Editing a minibinder against a putative pterin-4-alpha-carbinolamine dehydratase

The target is a putative pterin-4-alpha-carbinolamine dehydratase from a Microthrixaceae bacterium.

Target sequence: MNDSTDASPEEAPRRERLSDDDLRSWAADHHPWAVGTGSDRLLREYRFESFGAAMRFMAKVAPVADELDHHPKWENVHDRVAVELSTHDRGGVTELDLELARAMDRAAHEVEIGKCPLPAPVPLR

Starting binder sequence: YHYLSWIEFFKEMFKDQKAYLKEFEKFLEKAKKNPEKLEEYFDEFLEKMEKFYKKDPFRFRFY

A model of the two together, with the target as the first chain:
């Protein structure tokens, strides 16, 4: 059997660059994410109710970025977080960026509804 | 070999902000003693940080 599947859960490479059409279609379905000039990055700004809400948002996202080994370019000013996603070594946007974007949207939603528990501590060894 | 990513994230965020780091460490010590109150202690920390921010706003930027 030469299907090379070994039951891998990730049949499509997560680091494969999306075509411009797929990227634009994704952004159209995930407003307000926007495709940057040159189709090589995704952009979004989150605005929260407070400084503390923005902090909880970033605290929620940080471990996901670490687990993916893929980190956003982001900036926080008080209650706002501006985000740029791209996969630099691929010169564009990959499925990994989309995974992170979805995780950020989920985290922002949890903060918005007032229920954003911190990730449980994991003891250092 | 896991690190708590959000703890390290905030340590890096506040690395040049001694008042923020001091209060963050106090939060961490309280949370170690009573982990079930983690959320309450974090809210207390955030209230103090917002006071600091009002007095001396700054921008956090990451790449």
């Amino acid at each position: 059997m030469n299907d090379s599947t070994d039951a891998s859960p990730e049949e499509a490479p997560r680091r494969e660059r999306l075509s411009d059409d797929d990227l634009r279609s994704w952004a159209a379905d995930h407003h307000p994410w926007a495709v940057g000039t040159g189709s090589d990055r995704l952009l979004r700004e989150y605005r929260f109710e407070s400084f503390g809400a923005a902090m909880r948002f970033m605290a929620k996202v940080a471990p996901v970025a670490d687990e993916l080994d893929h980190h956003p370019k982001w900036e926080n000013v008080h209650d706002r977080v501006a985000v740029e996603l791209s996969t630099h070594d691929r010169g564009g946007v990959t499925e990994l960026d989309l995974e992170l974007a979805r995780a950020m949207d989920r985290a922002a939603h949890e903060v918005e509804i007032g229920k954003c528990p911190l990730p449980a501590p994991v003891p250092l060894r | 070999y896991h690190y708590l990513s959000w703890i390290e994230f905030f340590k890096e965020m506040f690395k040049d902000q001694k008042a923020y780091l001091k209060e963050f460490e106090k939060f961490l010590e309280k949370a170690k003693k009573n982990p079930e109150k983690l959320e309450e202690y974090f809210d207390e920390f955030l209230e103090k940080m917002e006071k600091f921010y009002k007095k001396d706003p700054f921008r956090f930027r990451f790449y």

All structures and binding effects here are computed predictions, with no experimental measurements behind them.

1. What happens when the binder has alanine in place of Met49, aspartate in place of Glu50 and leucine in place of Phe62? Prediction: Binding is about the same, so the starting design remains the current lead. Ala49 still touches the target's Phe51, while Asp50 trades that contact for a hydrogen bond to the target's His78. Leu62 keeps both the packing and the backbone pairing with the target's Trp74, suggesting that an aromatic ring is optional here.

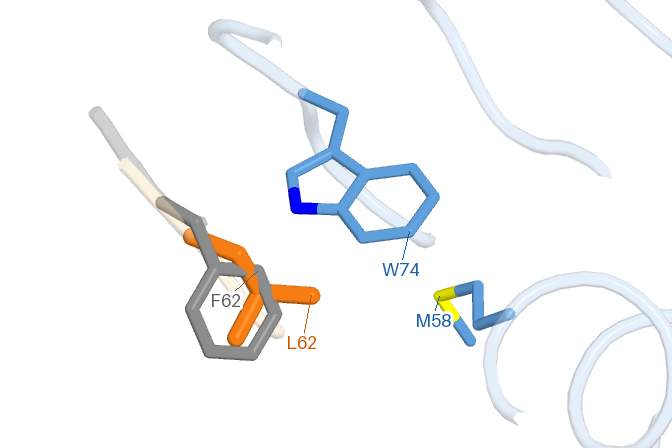
Leucine in place of Phe62 near the target's Met58 and Trp74, with old side chains gray, new ones orange and target residues blue throughout the close-ups. In every panel, a dashed line is a polar contact in that particular model; the text counts only contacts that most of the models share.

2. How does the binder fare with glutamine in place of Glu39, arginine in place of Tyr53 and tyrosine in place of Phe58? Prediction: It binds worse, and the edits are dropped. Neutral Gln39 turns a salt bridge with the target's Arg56 into a hydrogen bond. Arg53 loses tyrosine's hydrogen bond to the backbone of the target's His78, and position 58 remains peripheral. Weaker polar contacts may be responsible, though no edit is isolated.

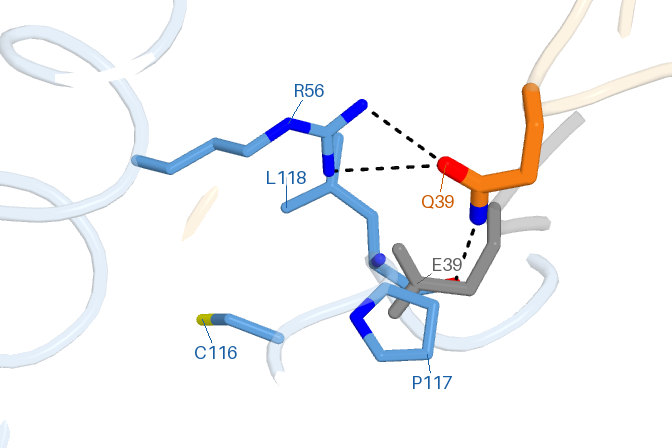
Glutamine in place of Glu39, with the target's Arg56, Pro117 and Leu118.

3. What about phenylalanine in place of Leu4, leucine in place of Phe9 and isoleucine in place of Tyr53? Prediction: Binding hardly changes, and the current lead stays. Phe4 leaves the target's Pro121 and Val122, while Leu9 holds the target's Met58 and Trp74 but loses Ala62. Ile53 gives up the hydrogen bond to the target's His78. New contacts from the binder's Phe14 and Glu50 may compensate.

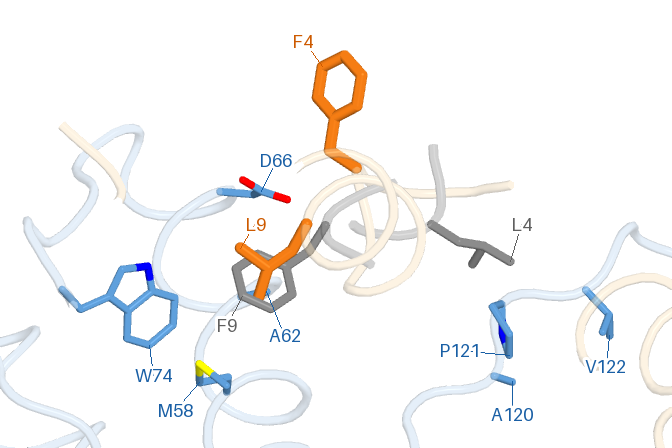
Leucine in place of Phe9 and phenylalanine in place of Leu4, with the target's Met58, Trp74, Pro121 and Val122.

4. Does glutamine in place of Tyr3 make a difference? Prediction: The edit is harmless but brings no gain, and is not kept. Tyrosine rests against the target's Leu124, whereas glutamine lies against the target's Pro121 and Val122 and hydrogen-bonds to the Val122 backbone. One hold on the target's tail seems as good as the other.

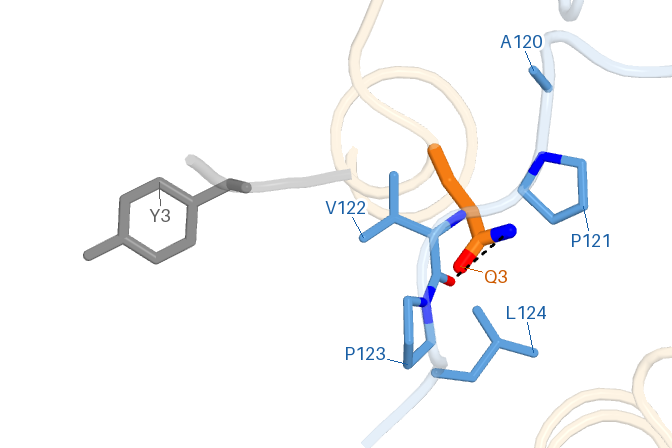
Glutamine in place of Tyr3 near the target's Pro121, Val122 and Leu124, with the old binder laid onto the new pose.

5. What follows from methionine in place of both Leu4 and Tyr63? Prediction: Binding is essentially level, leaving the current lead unchanged. Position 4 shifts from the target's Pro121 and Val122 to Leu124, which the binder's Tyr3 releases. Met63 only grazes the target's Lys73, where tyrosine makes fuller contact. Both positions appear tolerant.

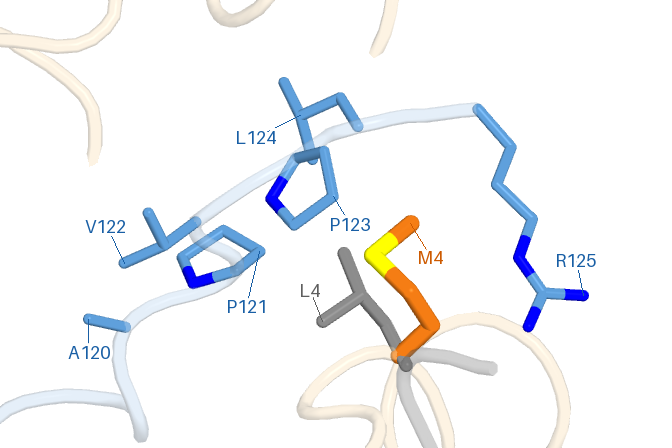
Methionine in place of Leu4, with the target's Pro121, Val122 and Leu124.

6. What is the effect of asparagine in place of Asp43, isoleucine in place of Phe60 and glutamate in place of Phe62? Prediction: The design binds more weakly and is set aside. Asn43 reduces a salt bridge with the target's Arg56 to a hydrogen bond. Ile60 and Glu62 preserve backbone pairing with the target's Asn76 and Trp74, and Glu62 replaces packing on Trp74 with another hydrogen bond. The lost charge pair, or a charge beside that largely nonpolar ring, could explain the loss.

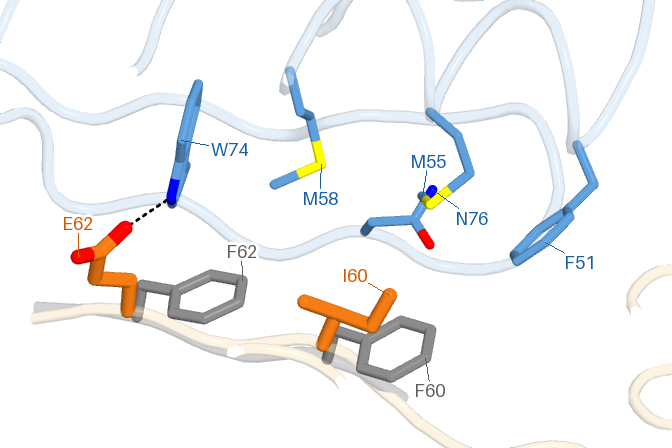
Isoleucine in place of Phe60 and glutamate in place of Phe62, with the target's Met55, Trp74 and Asn76.

7. How does the binder respond to proline in place of Lys18, phenylalanine in place of Tyr20 and glutamine in place of Phe62? Prediction: It binds better and becomes the current lead, carrying all three edits forward. Position 18 stays off the interface, while Phe20 settles against the target's Phe51, which tyrosine only brushes. Gln62 retains packing and backbone pairing with the target's Trp74 and adds a hydrogen bond to it. An uncharged amide may suit this spot, but the credit cannot be divided.

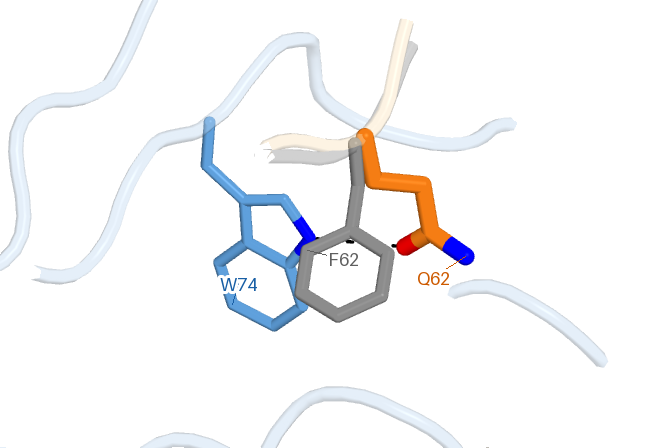
Glutamine in place of Phe62, beside the target's Trp74.

8. What does glutamine in place of Trp6 do? Prediction: This edit is helpful and joins the current lead. Tryptophan reaches the target's Ala59, Leu118 and Pro119, hydrogen-bonding to the Pro119 backbone. Glutamine instead lies against the target's Ala59 and Pro63 and bonds to the Ala59 backbone. The binder's Met13 also gains the target's Phe51 and Met58, so the smaller residue may let the helix seat better, even though the binder's Glu8 now approaches the like-charged Asp66 of the target.

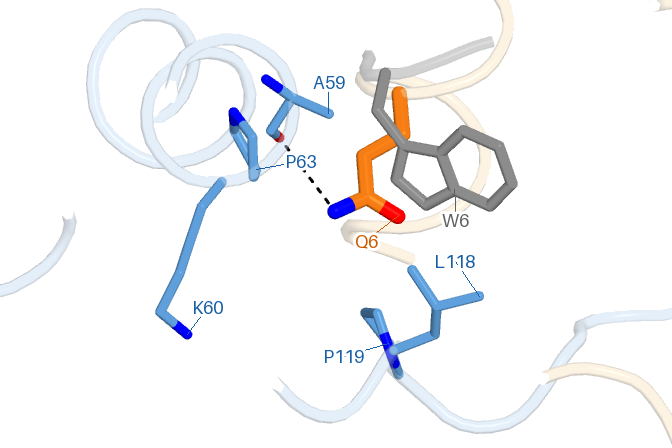
Glutamine in place of Trp6, with the target's Ala59, Pro63, Leu118 and Pro119.

9. What happens with tryptophan in place of Gln62? Prediction: The loss is large, and Gln62 stays. The new ring touches the target's Trp74, but both hydrogen bonds to that residue disappear, including the one between backbones. Every smaller residue tried here preserves that backbone bond, so tryptophan's bulk probably disturbs the strand pairing.

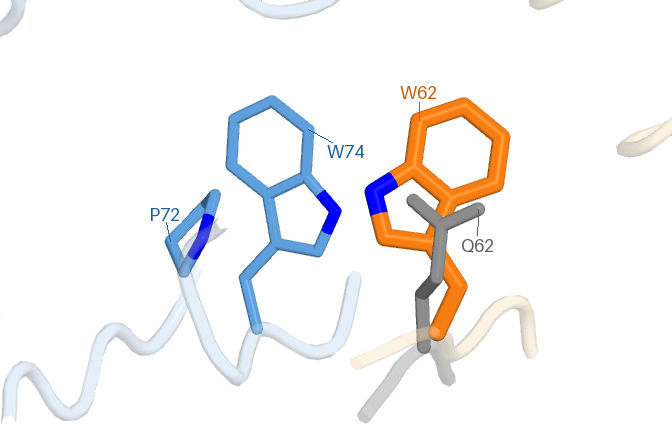
Tryptophan in place of Gln62, with the target's Pro72 and Trp74.

10. How does the binder fare with proline in place of Ser5, histidine in place of Gln6 and alanine in place of Pro57? Prediction: It binds far worse, and none of the edits is kept. Pro5 has no hydrogen-bond donor and loses serine's bond to the target's Asp66. His6 touches the target's Pro119 but gives up Pro63 and the bond to the Ala59 backbone. Position 57 has no lasting contact either way, which points toward the first helix as the cause.

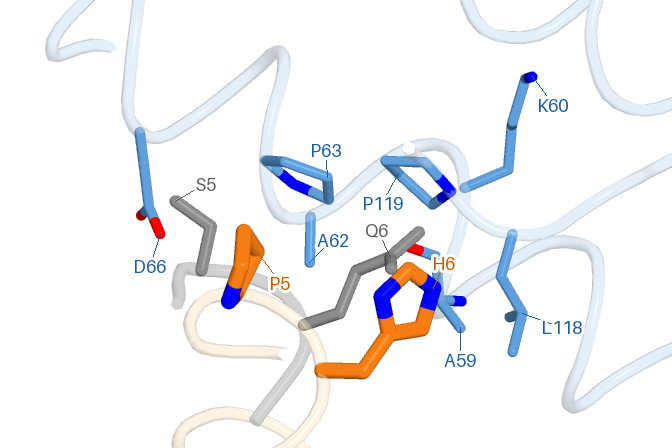
Histidine in place of Gln6 and proline in place of Ser5, with the target's Ala59, Pro63, Asp66 and Pro119.

11. What comes of tryptophan in place of both Tyr1 and Phe14, with methionine in place of Gln62? Prediction: Binding is weaker, so the current lead holds. Trp1 makes no lasting contact, and Trp14 only skims the target's Met55, against which phenylalanine packs. Met62 keeps backbone pairing with the target's Trp74 but loses glutamine's extra hydrogen bond. Either of these last two changes could contribute.

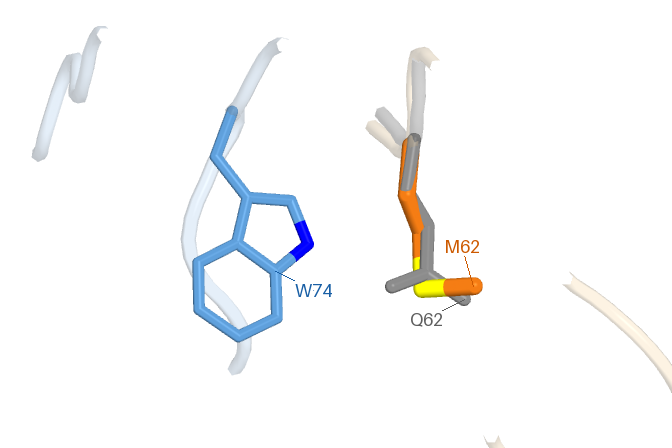
Methionine in place of Gln62, beside the target's Trp74.

12. What about isoleucine in place of Ser5 and glutamine in place of Glu39? Prediction: The pair is harmful and is discarded. Ile5 touches the target's Ala62, Pro63 and Asp66, but cannot offer the carboxylate a hydrogen bond as serine does. Gln39 loses glutamate's bond to the backbone of the target's Leu118. The added packing apparently fails to make up for these polar contacts.

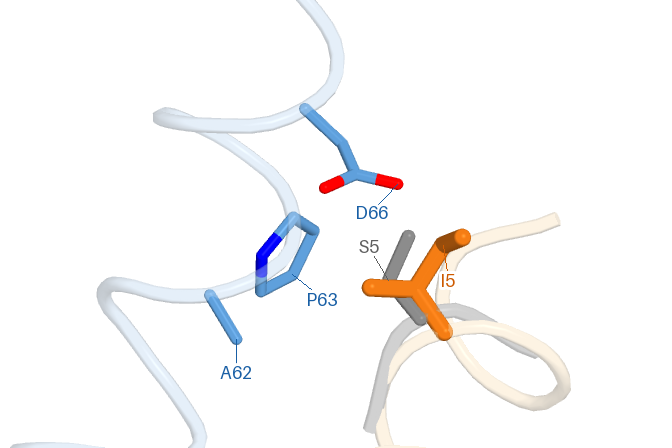
Isoleucine in place of Ser5, with the target's Ala62, Pro63 and Asp66.

13. What is the result of methionine in place of Gln6, proline in place of Glu39 and valine in place of Tyr53? Prediction: The design binds worse and is not carried forward. Each edit removes a hydrogen bond to the target's backbone, at Ala59, Leu118 and His78 respectively. Met6 also swaps the target's Pro63 for Leu118, and proline may strain the binder's third helix. Their separate effects are unresolved.

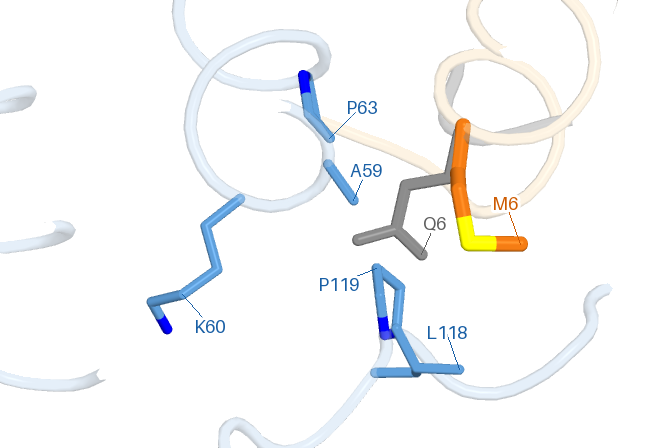
Methionine in place of Gln6, with the target's Ala59, Pro63 and Leu118.

14. How does binding respond to glutamate in place of Leu4 and aspartate in place of Glu50? Prediction: There is a gain, and both edits enter the current lead. Glu4 leaves the target's Leu124 and finds no regular partner. Asp50 keeps glutamate's hydrogen bonds to the backbone of the target's Phe51 and Gly52 but stops packing against Phe51. A short acidic side chain is well suited to the start of a helix like this one, yet the contacts alone do not explain the gain.

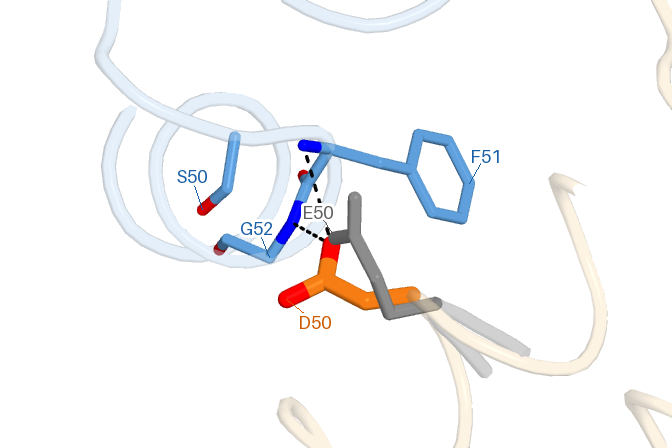
Aspartate in place of Glu50, with the target's Ser50, Phe51 and Gly52.

15. What happens with serine in place of Tyr1, lysine in place of His2 and arginine in place of Glu8? Prediction: The design binds more tightly and becomes the current lead with all three edits. Position 1 remains free, and Lys2 gives up histidine's contact with the target's Pro63. Arg8 forms a salt bridge with the target's Asp66, where the outgoing glutamate has no lasting contact. This charge reversal is the likeliest explanation, though it is not tested alone.

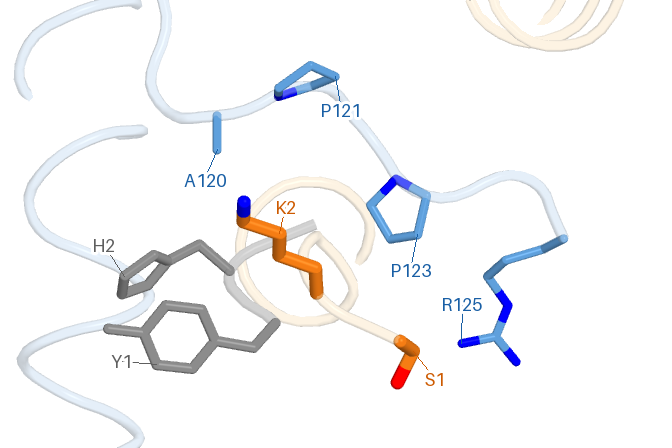
Lysine in place of His2 and serine in place of Tyr1 near the target's Pro121, Pro123 and Arg125, with the old binder laid onto the new pose.

16. What follows from valine in place of both Ser1 and Tyr3, with glutamine in place of Phe60? Prediction: Binding is much weaker, and the edits are dropped. Val1 stays free and Val3 only brushes the target's tail. Gln60 maintains backbone pairing with the target's Asn76 but loses packing against the target's Met58, while the binder's Phe14 and Met49 release the target's Met55. A polar residue here plausibly loosens the hydrophobic cluster.

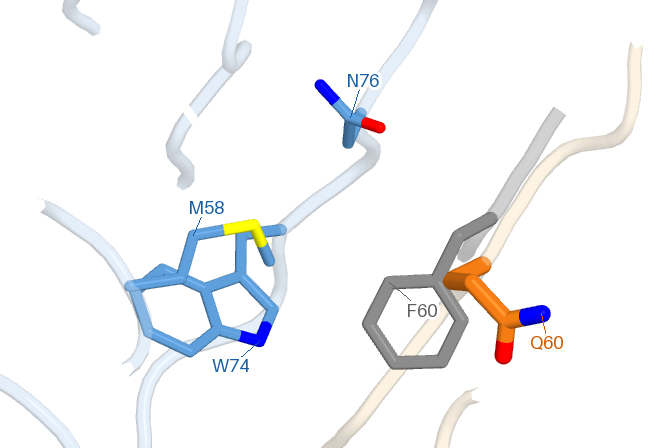
Glutamine in place of Phe60, with the target's Met58, Trp74 and Asn76.

17. How does the binder fare with methionine in place of Phe9, leucine in place of Lys32 and glutamate in place of Leu46? Prediction: It suffers a large loss, and the current lead stays. Met9 keeps most of phenylalanine's contacts but loses the target's Ala59, and Leu32 only grazes the target's Pro121. Glu46 gains hydrogen bonds to the target's Ser50 and Gly52 but abandons Met55 and Arg56, and the binder's Asp43 loses its salt bridge. Putting a charge in this hydrophobic patch is a likely cause.

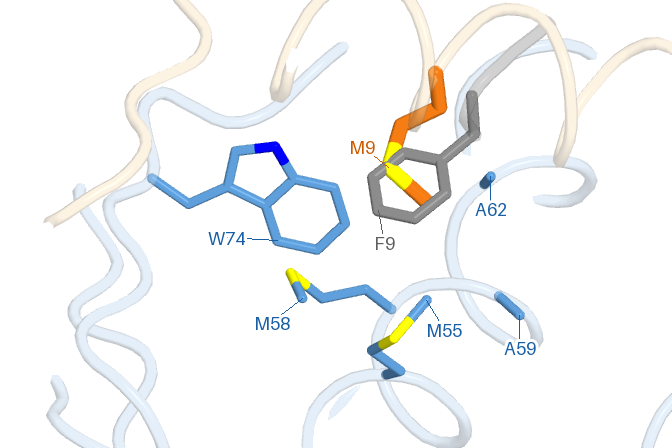
Methionine in place of Phe9, with the target's Met58, Ala59, Ala62 and Trp74.

The best design overall comes from trial 15, combines the edits of trials 7, 8, 14 and 15, and is predicted to bind far better than the start.

Final binder sequence: SKYESQIRFFKEMFKDQPAFLKEFEKFLEKAKKNPEKLEEYFDEFLEKMDKFYKKDPFRFRQY

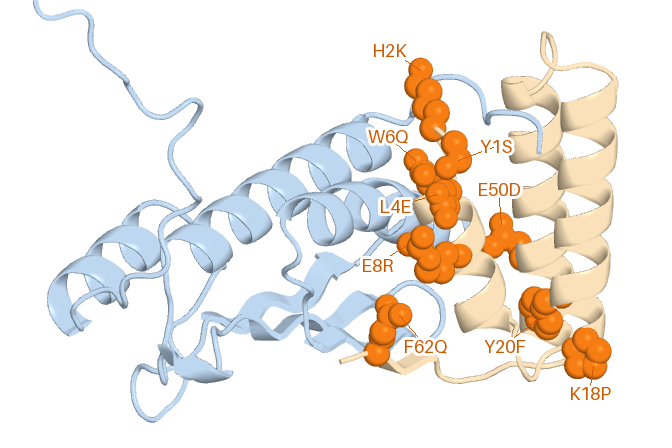
The final complex, with the target pale blue, the binder pale orange and side chains that differ from the start as orange spheres.

What does this target want from a binder? The predictions favor hydrophobic side chains over its Phe51, Met55, Met58 and Ala59, supplied by the binder's Phe9, Phe10, Met13, Phe14, Leu46, Met49, Tyr53 and Phe60. They also favor intact backbone pairing from binder positions 60 and 62 to the target's Asn76 and Trp74, with glutamine at 62 adding a hydrogen bond.

Around this core, the favored design has matched polar partners. The binder's Ser5 and Arg8 meet the target's Asp66, Asp43 meets the target's Arg56, Arg59 meets the target's Glu75, and Asp50 meets the backbone of the target's Phe51 and Gly52. Glutamine is preferred at position 6, against the target's Ala59 and Pro63, while contact with the target's tail appears dispensable.

The predictions argue most directly against tryptophan at binder positions 6 and 62. With less certainty, because the edits come in groups, they also discourage polar or charged residues at 46 and 60, removing the hydroxyl at 5 and neutralizing the charge at 43.